The starting design is a helical minibinder of 90 residues that lies against strands and loops of its target, a C-type lysozyme inhibitor domain-containing protein from Pasteurellaceae.

Target sequence: MKIQTALFSMIGLLATISAHATIMQQSSENEITKVVYACKDKNTLDVIFVNTDKDSYAIINQVDEMIPMKNVKSASGAVYKPINPNYDYELATKGNTATLLANDKPIIEECTLE

Starting binder: SMSEPALKKRLRKLVSKLKDEIKNAGDPVRILLIVHTIIATIRNNPGYYEEELKEFEKLDQEYFDAKTDEEKDAVEKKLAKAADDLESLL

A model of the two together, with the target as the first chain:
């Protein structure tokens, strides 16, 4: 009996430790990044991206107002919409490109980080 | 939705910005964004300024579709009048 009990306890402890270590490594770092896109017609688009464990946000500055936006489900790239419904913007990003839409019309377009 | 006094205060600020931008030979992008914000503000607070909303929606499309500086300038005059008309109700 003595050898059997010790072996079972050691195996159980090792499995538990491995499972906990794996779970603990799933956390991602929160990230705040400012980018400036160069856009069509010499326009620029300043964006602060905020990425957390749970959600992604973008903050744009348009017409002297900072507008917080939240990532929404999209088929391709990352799309953001204003938290305040009195704004009708959409920020559509994919890789190093972006477009700002208002009233479903592209207003600041052909934006790139390069 | 906003209260009526808060809505009026917000719309006065937006209309003033629009008229100032038009007077200062403003950026077409900034003009469009101000107009879109006026439209969105009224749409999100239904029951107010619906005739004025329809005029701004019409002029928004005309301004977006304008191809030349002359066409944009013509719509800007109409936008300034629409801004004055809305302001008279605020």
């Amino acid at each position: 009996m003595k050898i059997q009990t010790a072996l079972f306890s050691m195996i159980g402890l090792l499995a538990t430790i491995s499972a906990h270590a794996t779970i603990m490594q799933q956390s991602s770092e929160n990230e705040i990044t400012k980018v400036v896109y160069a856009c069509k017609d010499k326009n620029t688009l300043d964006v602060i991206f905020v990425n957390t464990d749970k959600d992604s946000y973008a903050i744009i500055n348009q017409v002297d107002e900072m507008i917080p936006m939240k990532n929404v489900k999209s088929a391709s790239g990352a799309v953001y919409k204003p938290i305040n419904p009195n704004y009708d913007y959409e920020l559509a990003t994919k890789g190093n490109t972006a477009t700002l839409l208002a009233n479903d019309k592209p207003i600041i377009e052909e934006c790139t980080l390069e | 939705s906003m209260s009526e006094p808060a809505l009026k205060k917000r719309l006065r600020k937006l209309v003033s910005k629009l008229k100032d931008e038009i007077k200062n030979a403003g950026d077409p992008v900034r003009i469009l964004l101000i107009v879109h914000t006026i439209i969105a503000t009224i749409r999100n607070n239904p029951g107010y300024y619906e005739e004025e909303l329809k005029e701004f929606e019409k002029l928004d499309q005309e301004y977006f579709d304008a191809k030349t500086d002359e066409e944009k300038d013509a719509v800007e005059k109409k936008l300034a009048k629409a801004a004055d008309d809305l302001e008279s109700l605020l």

The binder's second helix supplies most of the contact, setting Val29, Leu32, Leu33, Ile34, Thr37 and Ala40 against a largely nonpolar target surface that includes Val63, Tyr87, Tyr89, Ile107 and Ile108. Around this patch, binder Arg10, Arg30 and Asp60 form salt bridges with target Glu65, Asp64 and Lys105, respectively.

All structures here are modelled, and every effect on binding comes from a computed interface score rather than an experiment. Each round mutates the template, meaning the best design so far.

## Round 1: Position 64

What follows from changing binder phenylalanine 64 to tyrosine, in the third helix?

Prediction: The variant is superior by the score and becomes the template. The ring still rests against target Lys105 and Ile107, while its new hydroxyl hydrogen bonds to the backbone of target Pro106. The gain probably comes from adding a polar contact without sacrificing packing.

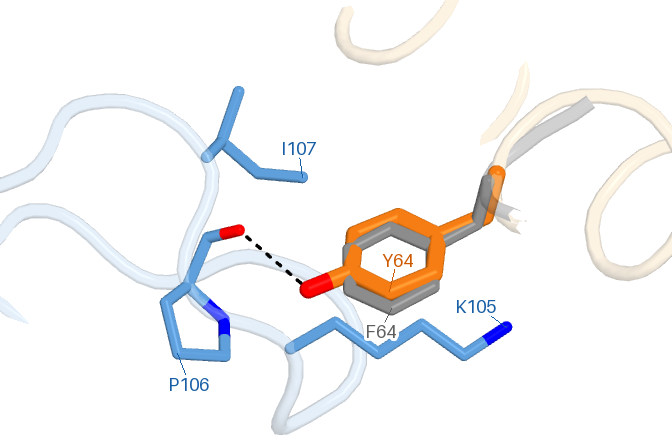
Phenylalanine 64 to tyrosine, with the old side chain gray, the new one orange, and target Lys105, Pro106 and Ile107 blue. Only one of the repeated predictions is pictured each time, with dashes for its possible hydrogen bonds; only those that persist from model to model count as bonds in the text.

## Round 2: Positions 10, 26 and 64

How does the binder fare with arginine 10 to tryptophan, glycine 26 to lysine and tyrosine 64 to phenylalanine?

Prediction: It is far inferior by the score. In the first helix, Trp10 lies against target Glu65 and Tyr87 but lacks arginine's salt bridge and hydrogen bond to them. Phe64 gives up the bond to target Pro106, and loop position 26 has no lasting contact either way. The lost polar contacts are plausible causes, though their shares cannot be separated.

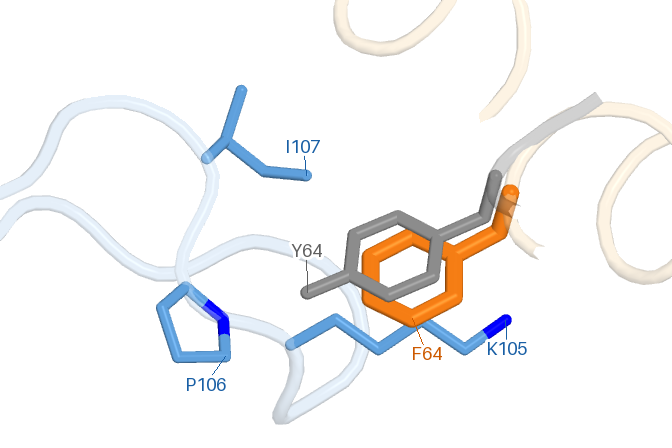
Tyrosine 64 to phenylalanine, beside target Lys105, Pro106 and Ile107.

## Round 3: Position 2

What is the effect of methionine 2 to isoleucine, in the binder's opening loop?

Prediction: By the score, this is far inferior to the template. Met2 only grazes target Asn86, and Ile2 has no stable contact. Elsewhere, binder Asn44 shifts its hydrogen bond from target Asn86 to the Pro85 backbone, and binder Lys17 gains a salt bridge to target Asp64. These changes do not clearly explain so large a drop.

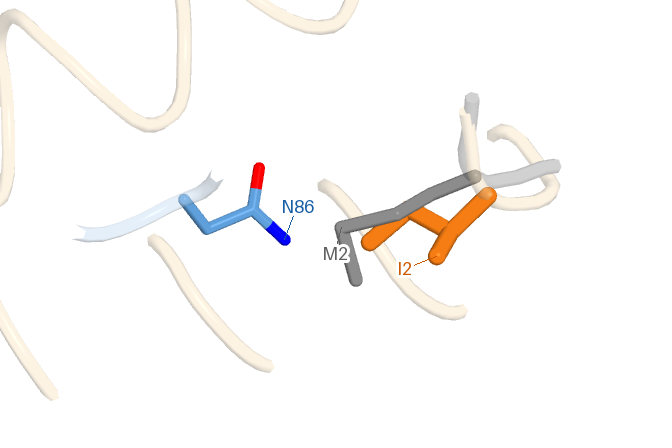
Methionine 2 to isoleucine, shown with target Asn86.

## Round 4: Positions 40, 44 and 45

Around the end of the second helix, what comes of alanine 40 to glycine, asparagine 44 to threonine and asparagine 45 to tyrosine?

Prediction: The combination scores as far inferior. Gly40 lacks the methyl group that met target Tyr87 and Asp88. Both asparagines had hydrogen bonded to target Asn86; now Thr44 bonds to target Asn84, and Tyr45 finds no steady partner. Glycine may also loosen the helix, but no single mutation can be blamed.

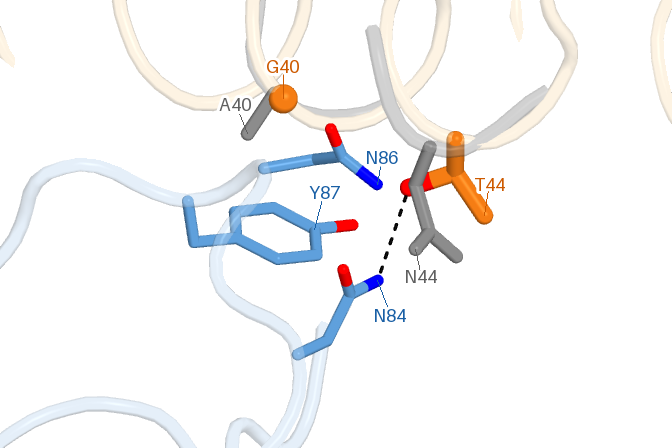
Asparagine 44 to threonine and alanine 40 to glycine near target Asn84, Asn86 and Tyr87, with the old binder overlaid on the new pose.

## Round 5: Positions 30, 33 and 64

What if the binder takes arginine 30 to alanine, leucine 33 to glutamate and tyrosine 64 to aspartate?

Prediction: The result is far inferior by the score. The binder cannot be placed reliably, so its new contacts are unknown. In the template, Leu33 nestles among target Gln62, Val63, Tyr89 and Ile107, where burying a charge would probably be costly. The side chains that bonded to target Asp64 and Pro106 are also gone.

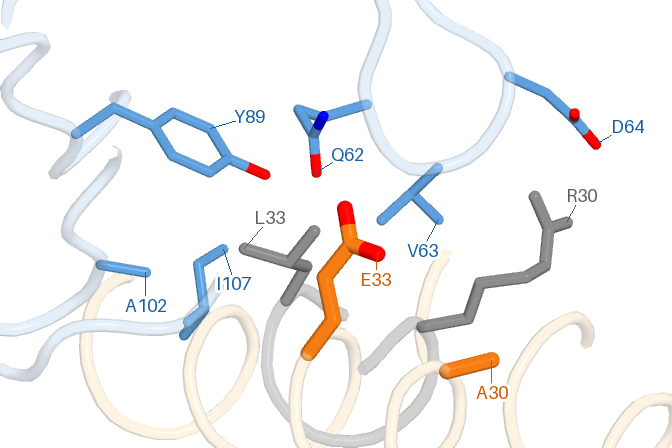
Leucine 33 to glutamate and arginine 30 to alanine, with target Gln62, Val63, Asp64, Tyr89, Ala102 and Ile107.

## Round 6: Position 30

How does arginine 30 to isoleucine, in the second helix, compare with the template?

Prediction: The score rates it far inferior. Arg30 both leans on target Val63 and pairs with target Asp64, whereas the variant has no trustworthy placement. Isoleucine offers nonpolar surface but no charge, which suggests that the salt bridge matters.

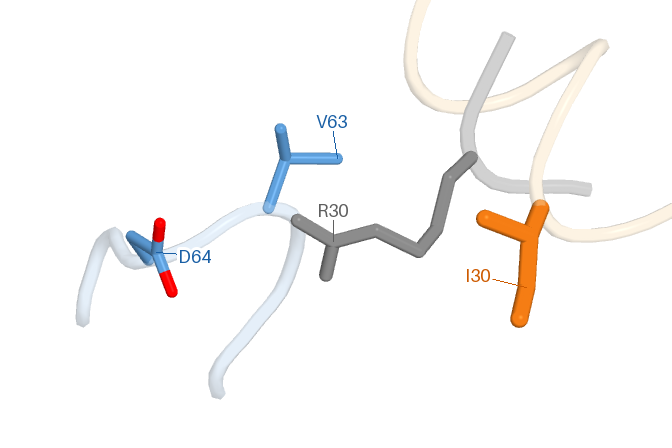
Arginine 30 to isoleucine, with target Val63 and Asp64.

## Round 7: Positions 13, 34 and 43

What do lysine 13 to alanine, isoleucine 34 to arginine and arginine 43 to asparagine do in the binder's first two helices?

Prediction: Together they are inferior by the score. Arg34 keeps the contact with target Val63 and adds a salt bridge to target Asp64. However, binder Asn43 loses arginine's hydrogen bond to target Asn103, Ala13 loses a faint touch on target Glu65, and binder Leu33 comes off Val63. The losses apparently outweigh the added charge pair.

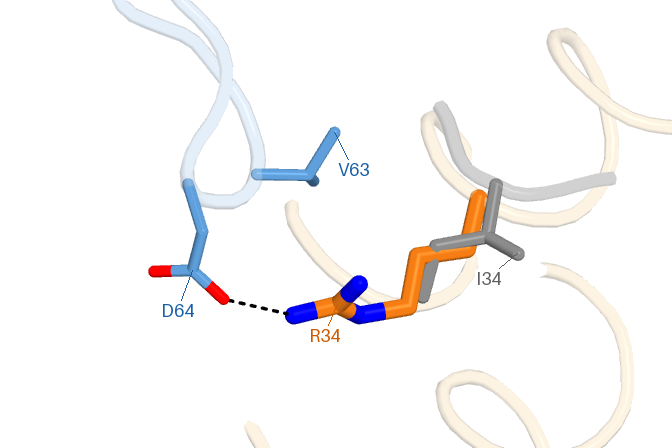
Isoleucine 34 to arginine, beside target Val63 and Asp64.

## Round 8: Positions 14, 42 and 72

How does the binder respond to leucine 14 to tyrosine, isoleucine 42 to methionine and lysine 72 to arginine, in its first, second and fourth helices?

Prediction: This design is superior by the score, and all three mutations enter the template. Where Leu14 had no steady contact, Tyr14 presses against target Glu65 and hydrogen bonds to it and to target Tyr87. Binder Arg10 gives up its own bonds to that pair, instead lying along target Asn86 and Tyr87 and bonding to the Asn86 backbone. Positions 42 and 72 make no lasting target contact before or after, so tyrosine's reach and hydroxyl offer the most visible explanation, although it is not tested alone.

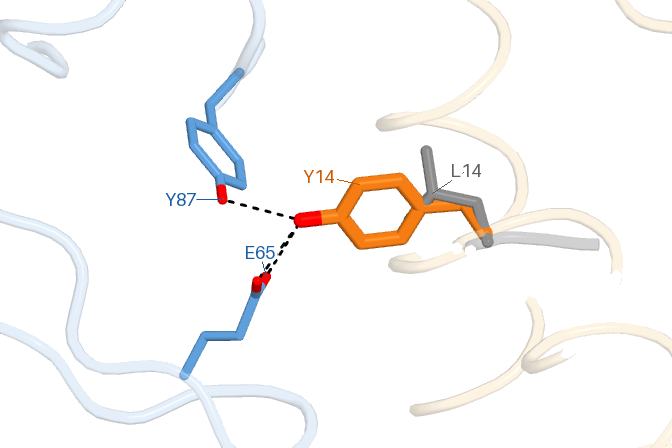
Leucine 14 to tyrosine, beside target Glu65 and Tyr87.

## Round 9: Position 44

What happens with asparagine 44 to serine, late in the second helix?

Prediction: Serine proves far inferior by the score. Asn44 rests on target Pro85 and hydrogen bonds to target Asn86, while Ser44 only bonds to the Pro85 backbone. The shorter side chain seems unable to do both of the amide's jobs.

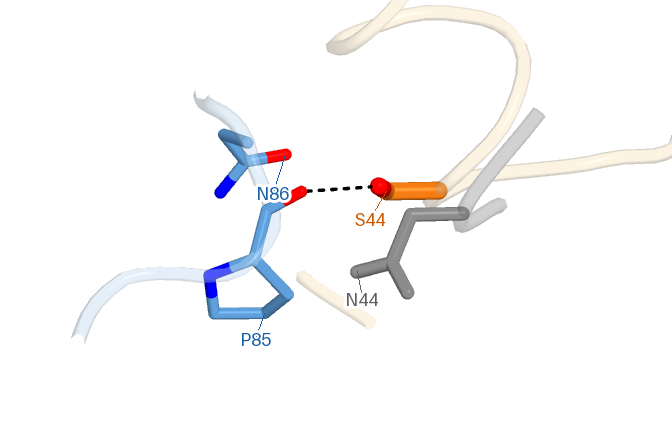
Asparagine 44 to serine, beside target Pro85 and Asn86.

## Round 10: Position 30

On the present template, what does arginine 30 to isoleucine do?

Prediction: Again the variant is far inferior by the score. Ile30 holds no steady contact, losing both the packing with target Val63 and the salt bridge to target Asp64. This target loop appears to need arginine's length as well as its charge.

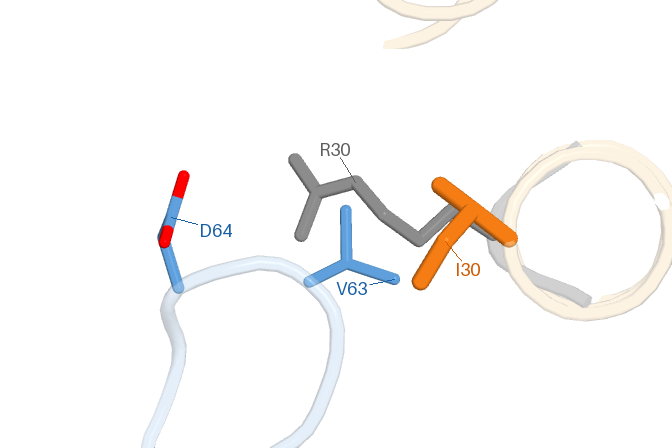
Arginine 30 to isoleucine, with target Val63 and Asp64.

## Round 11: Position 64

Where does tyrosine 64 to glutamine leave the binder?

Prediction: It ends up far inferior by the score. Gln64 touches and hydrogen bonds to target Lys105, but the contacts with target Ile107 and Pro106 disappear. Nearby, binder Asp60 loses its bond to target Asn103. A flexible polar side chain seems a poor substitute for a ring that holds its hydroxyl in place.

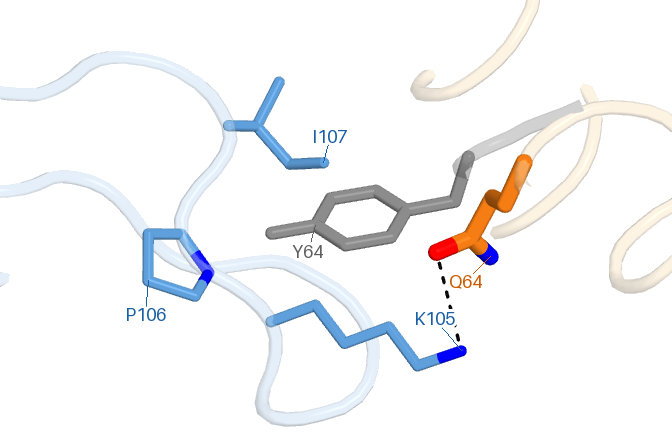
Tyrosine 64 to glutamine, beside target Lys105, Pro106 and Ile107.

## Round 12: Position 32

What results from leucine 32 to methionine, in the second helix?

Prediction: The two are about level by the score, and the template keeps leucine. Either side chain lies against target Ile107, so methionine probably supplies equivalent nonpolar contact.

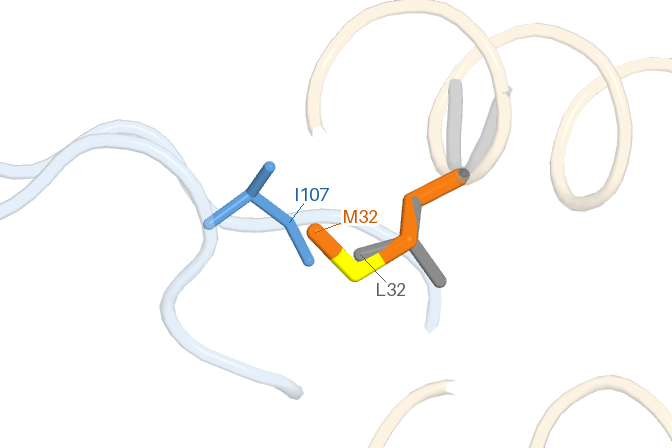
Leucine 32 to methionine, beside target Ile107.

## Round 13: Position 32

And what of leucine 32 to isoleucine?

Prediction: The score is essentially unchanged, so the template stands. Ile32 also meets target Ile107. The position appears tolerant of shape among nonpolar side chains of similar size.

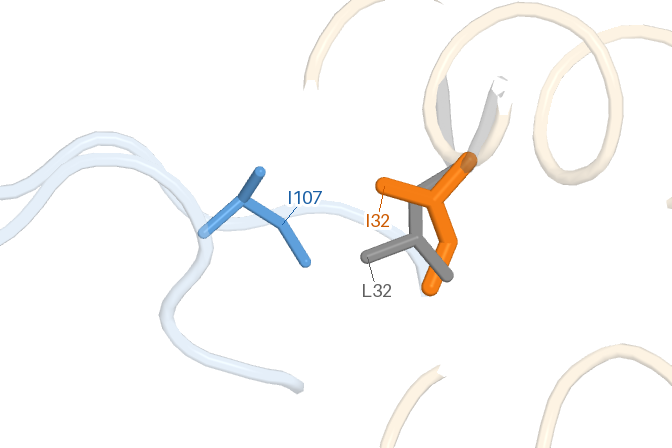
Leucine 32 to isoleucine, beside target Ile107.

## Round 14: Position 44

How does the binder do with asparagine 44 to lysine?

Prediction: By the score, lysine is far inferior. It preserves the contact with target Pro85 but not the hydrogen bond to target Asn86. The serine and threonine variants lack that bond too, which points to it as the important feature.

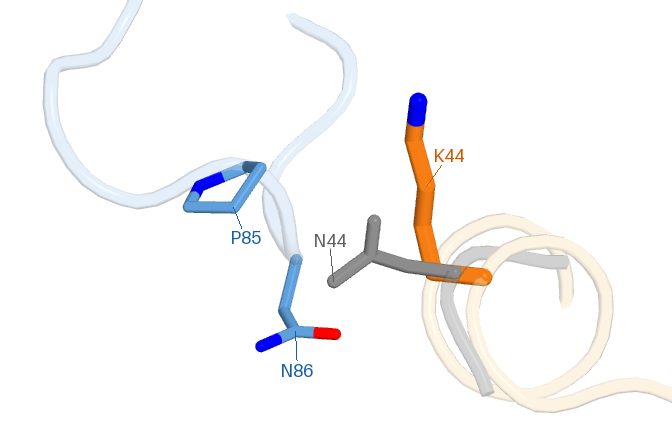
Asparagine 44 to lysine, beside target Pro85 and Asn86.

## Round 15: Position 64

What does binder tyrosine 64 to phenylalanine do on its own?

Prediction: The reversal is far inferior by the score. The ring stays against target Lys105 and Ile107, and only the hydrogen bond to the target's Pro106 backbone is lost. This isolates the hydroxyl and supports the reading of round 1.

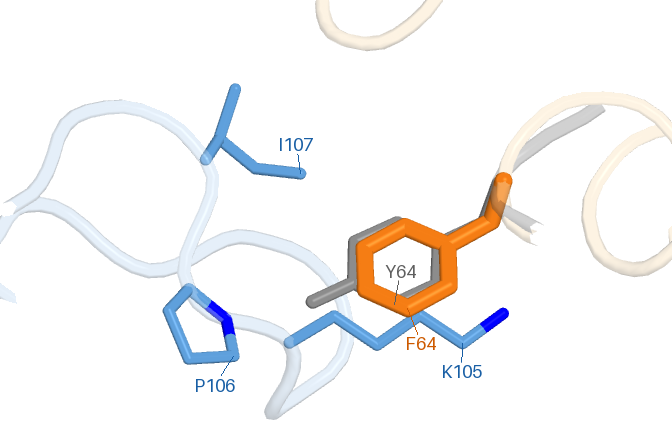
Tyrosine 64 to phenylalanine, beside target Lys105, Pro106 and Ile107.

## Round 16: Position 10

What follows from arginine 10 to glutamate, in the first helix?

Prediction: The score marks this variant as far inferior. Arg10 lies along target Asn86 and Tyr87 and bonds to the Asn86 backbone, whereas Glu10 merely brushes Asn86. Binder Asn45 loses its bond to Asn86 as well. Glutamate is shorter and its side chain cannot donate a hydrogen bond, which may explain the loss.

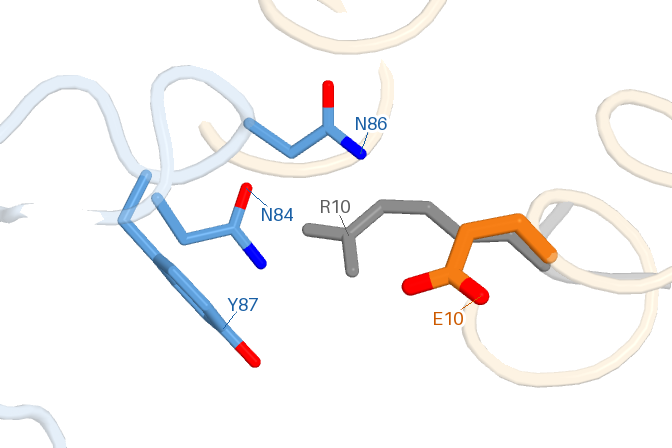
Arginine 10 to glutamate, with target Asn84, Asn86 and Tyr87.

## Round 17: Position 36

What is the effect of histidine 36 to serine, midway along the second helix?

Prediction: Serine is superior by the score and joins the template. His36 touches target Ala102, Asn103 and Ile107, while Ser36 touches only Ala102, and binder Val29 gains contact with Ile107. The contacts alone do not settle why this helps, but a smaller side chain may let the helix seat more comfortably.

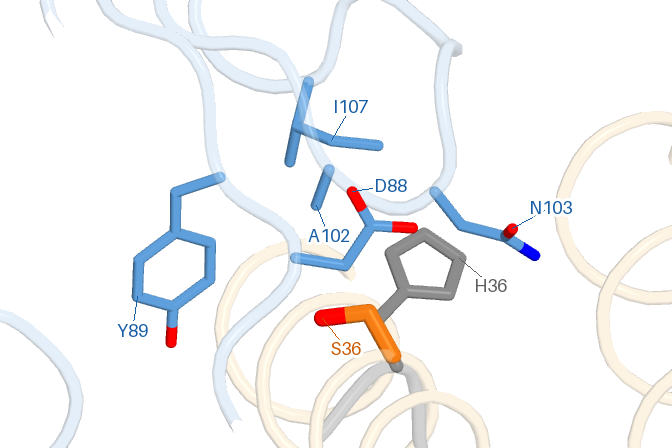
Histidine 36 to serine, with target Asp88, Tyr89, Ala102, Asn103 and Ile107.

## Round 18: Position 29

How does valine 29 to asparagine fare, early in the second helix?

Prediction: It is roughly equal by the score, and the template retains valine. Val29 meets target Ile107 and Ile108, while Asn29 keeps only Ile107. The Ile108 contact therefore seems to contribute little.

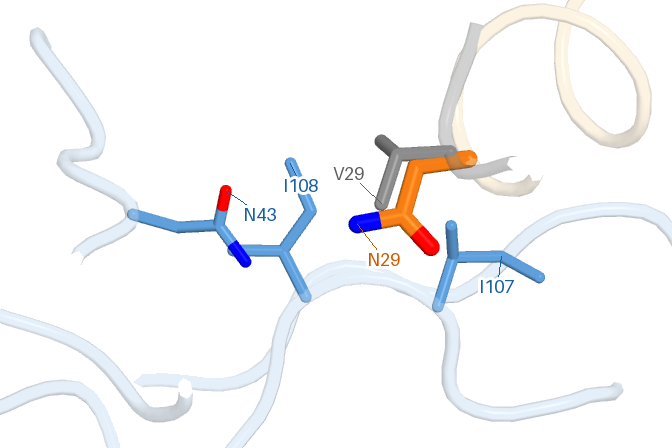
Valine 29 to asparagine, with target Asn43, Ile107 and Ile108.

## The resulting design

The best design is the template from round 17, far superior to the start by the score and with a confidently predicted interface. It carries phenylalanine 64 to tyrosine, leucine 14 to tyrosine, isoleucine 42 to methionine, lysine 72 to arginine and histidine 36 to serine.

Final binder: SMSEPALKKRLRKYVSKLKDEIKNAGDPVRILLIVSTIIATMRNNPGYYEEELKEFEKLDQEYYDAKTDEERDAVEKKLAKAADDLESLL

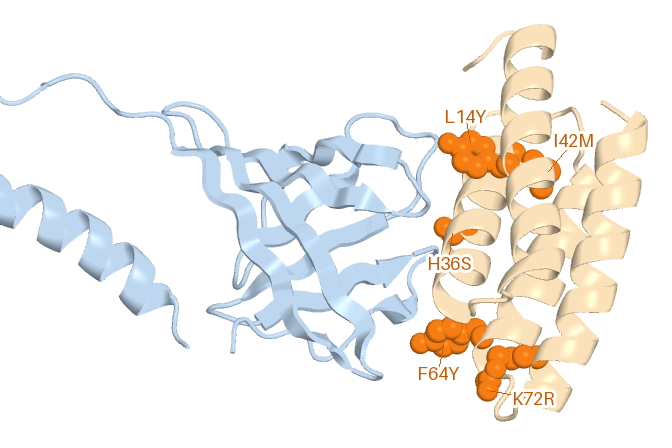
The whole final complex, with the target pale blue, the binder pale orange and side chains that differ from the start as orange spheres.

The predictions favor a largely nonpolar face on the binder's second helix, with Leu33, Ile34, Thr37 and Ala40 covering target Val63, Tyr87, Tyr89 and Ile107. On that face, small serine is preferred to histidine at 36, position 32 accepts leucine, methionine or isoleucine, and position 29 tolerates asparagine.

Around it, they favor specific polar partners: tyrosine at 64 for the target's Pro106 backbone and its neighbors, arginine at 30 for target Asp64, and asparagine at 44 and arginine at 10 for target Asn86. Tyrosine at 14, bridging target Glu65 and Tyr87, is supported only as part of a combination.

The predictions disfavor removing the hydroxyl or ring at 64, isoleucine at 30, serine or lysine at 44, glutamate at 10 and, for unclear reasons, isoleucine at 2. A charge at 33 and glycine at 40 also look best avoided, though each is tried only alongside other mutations.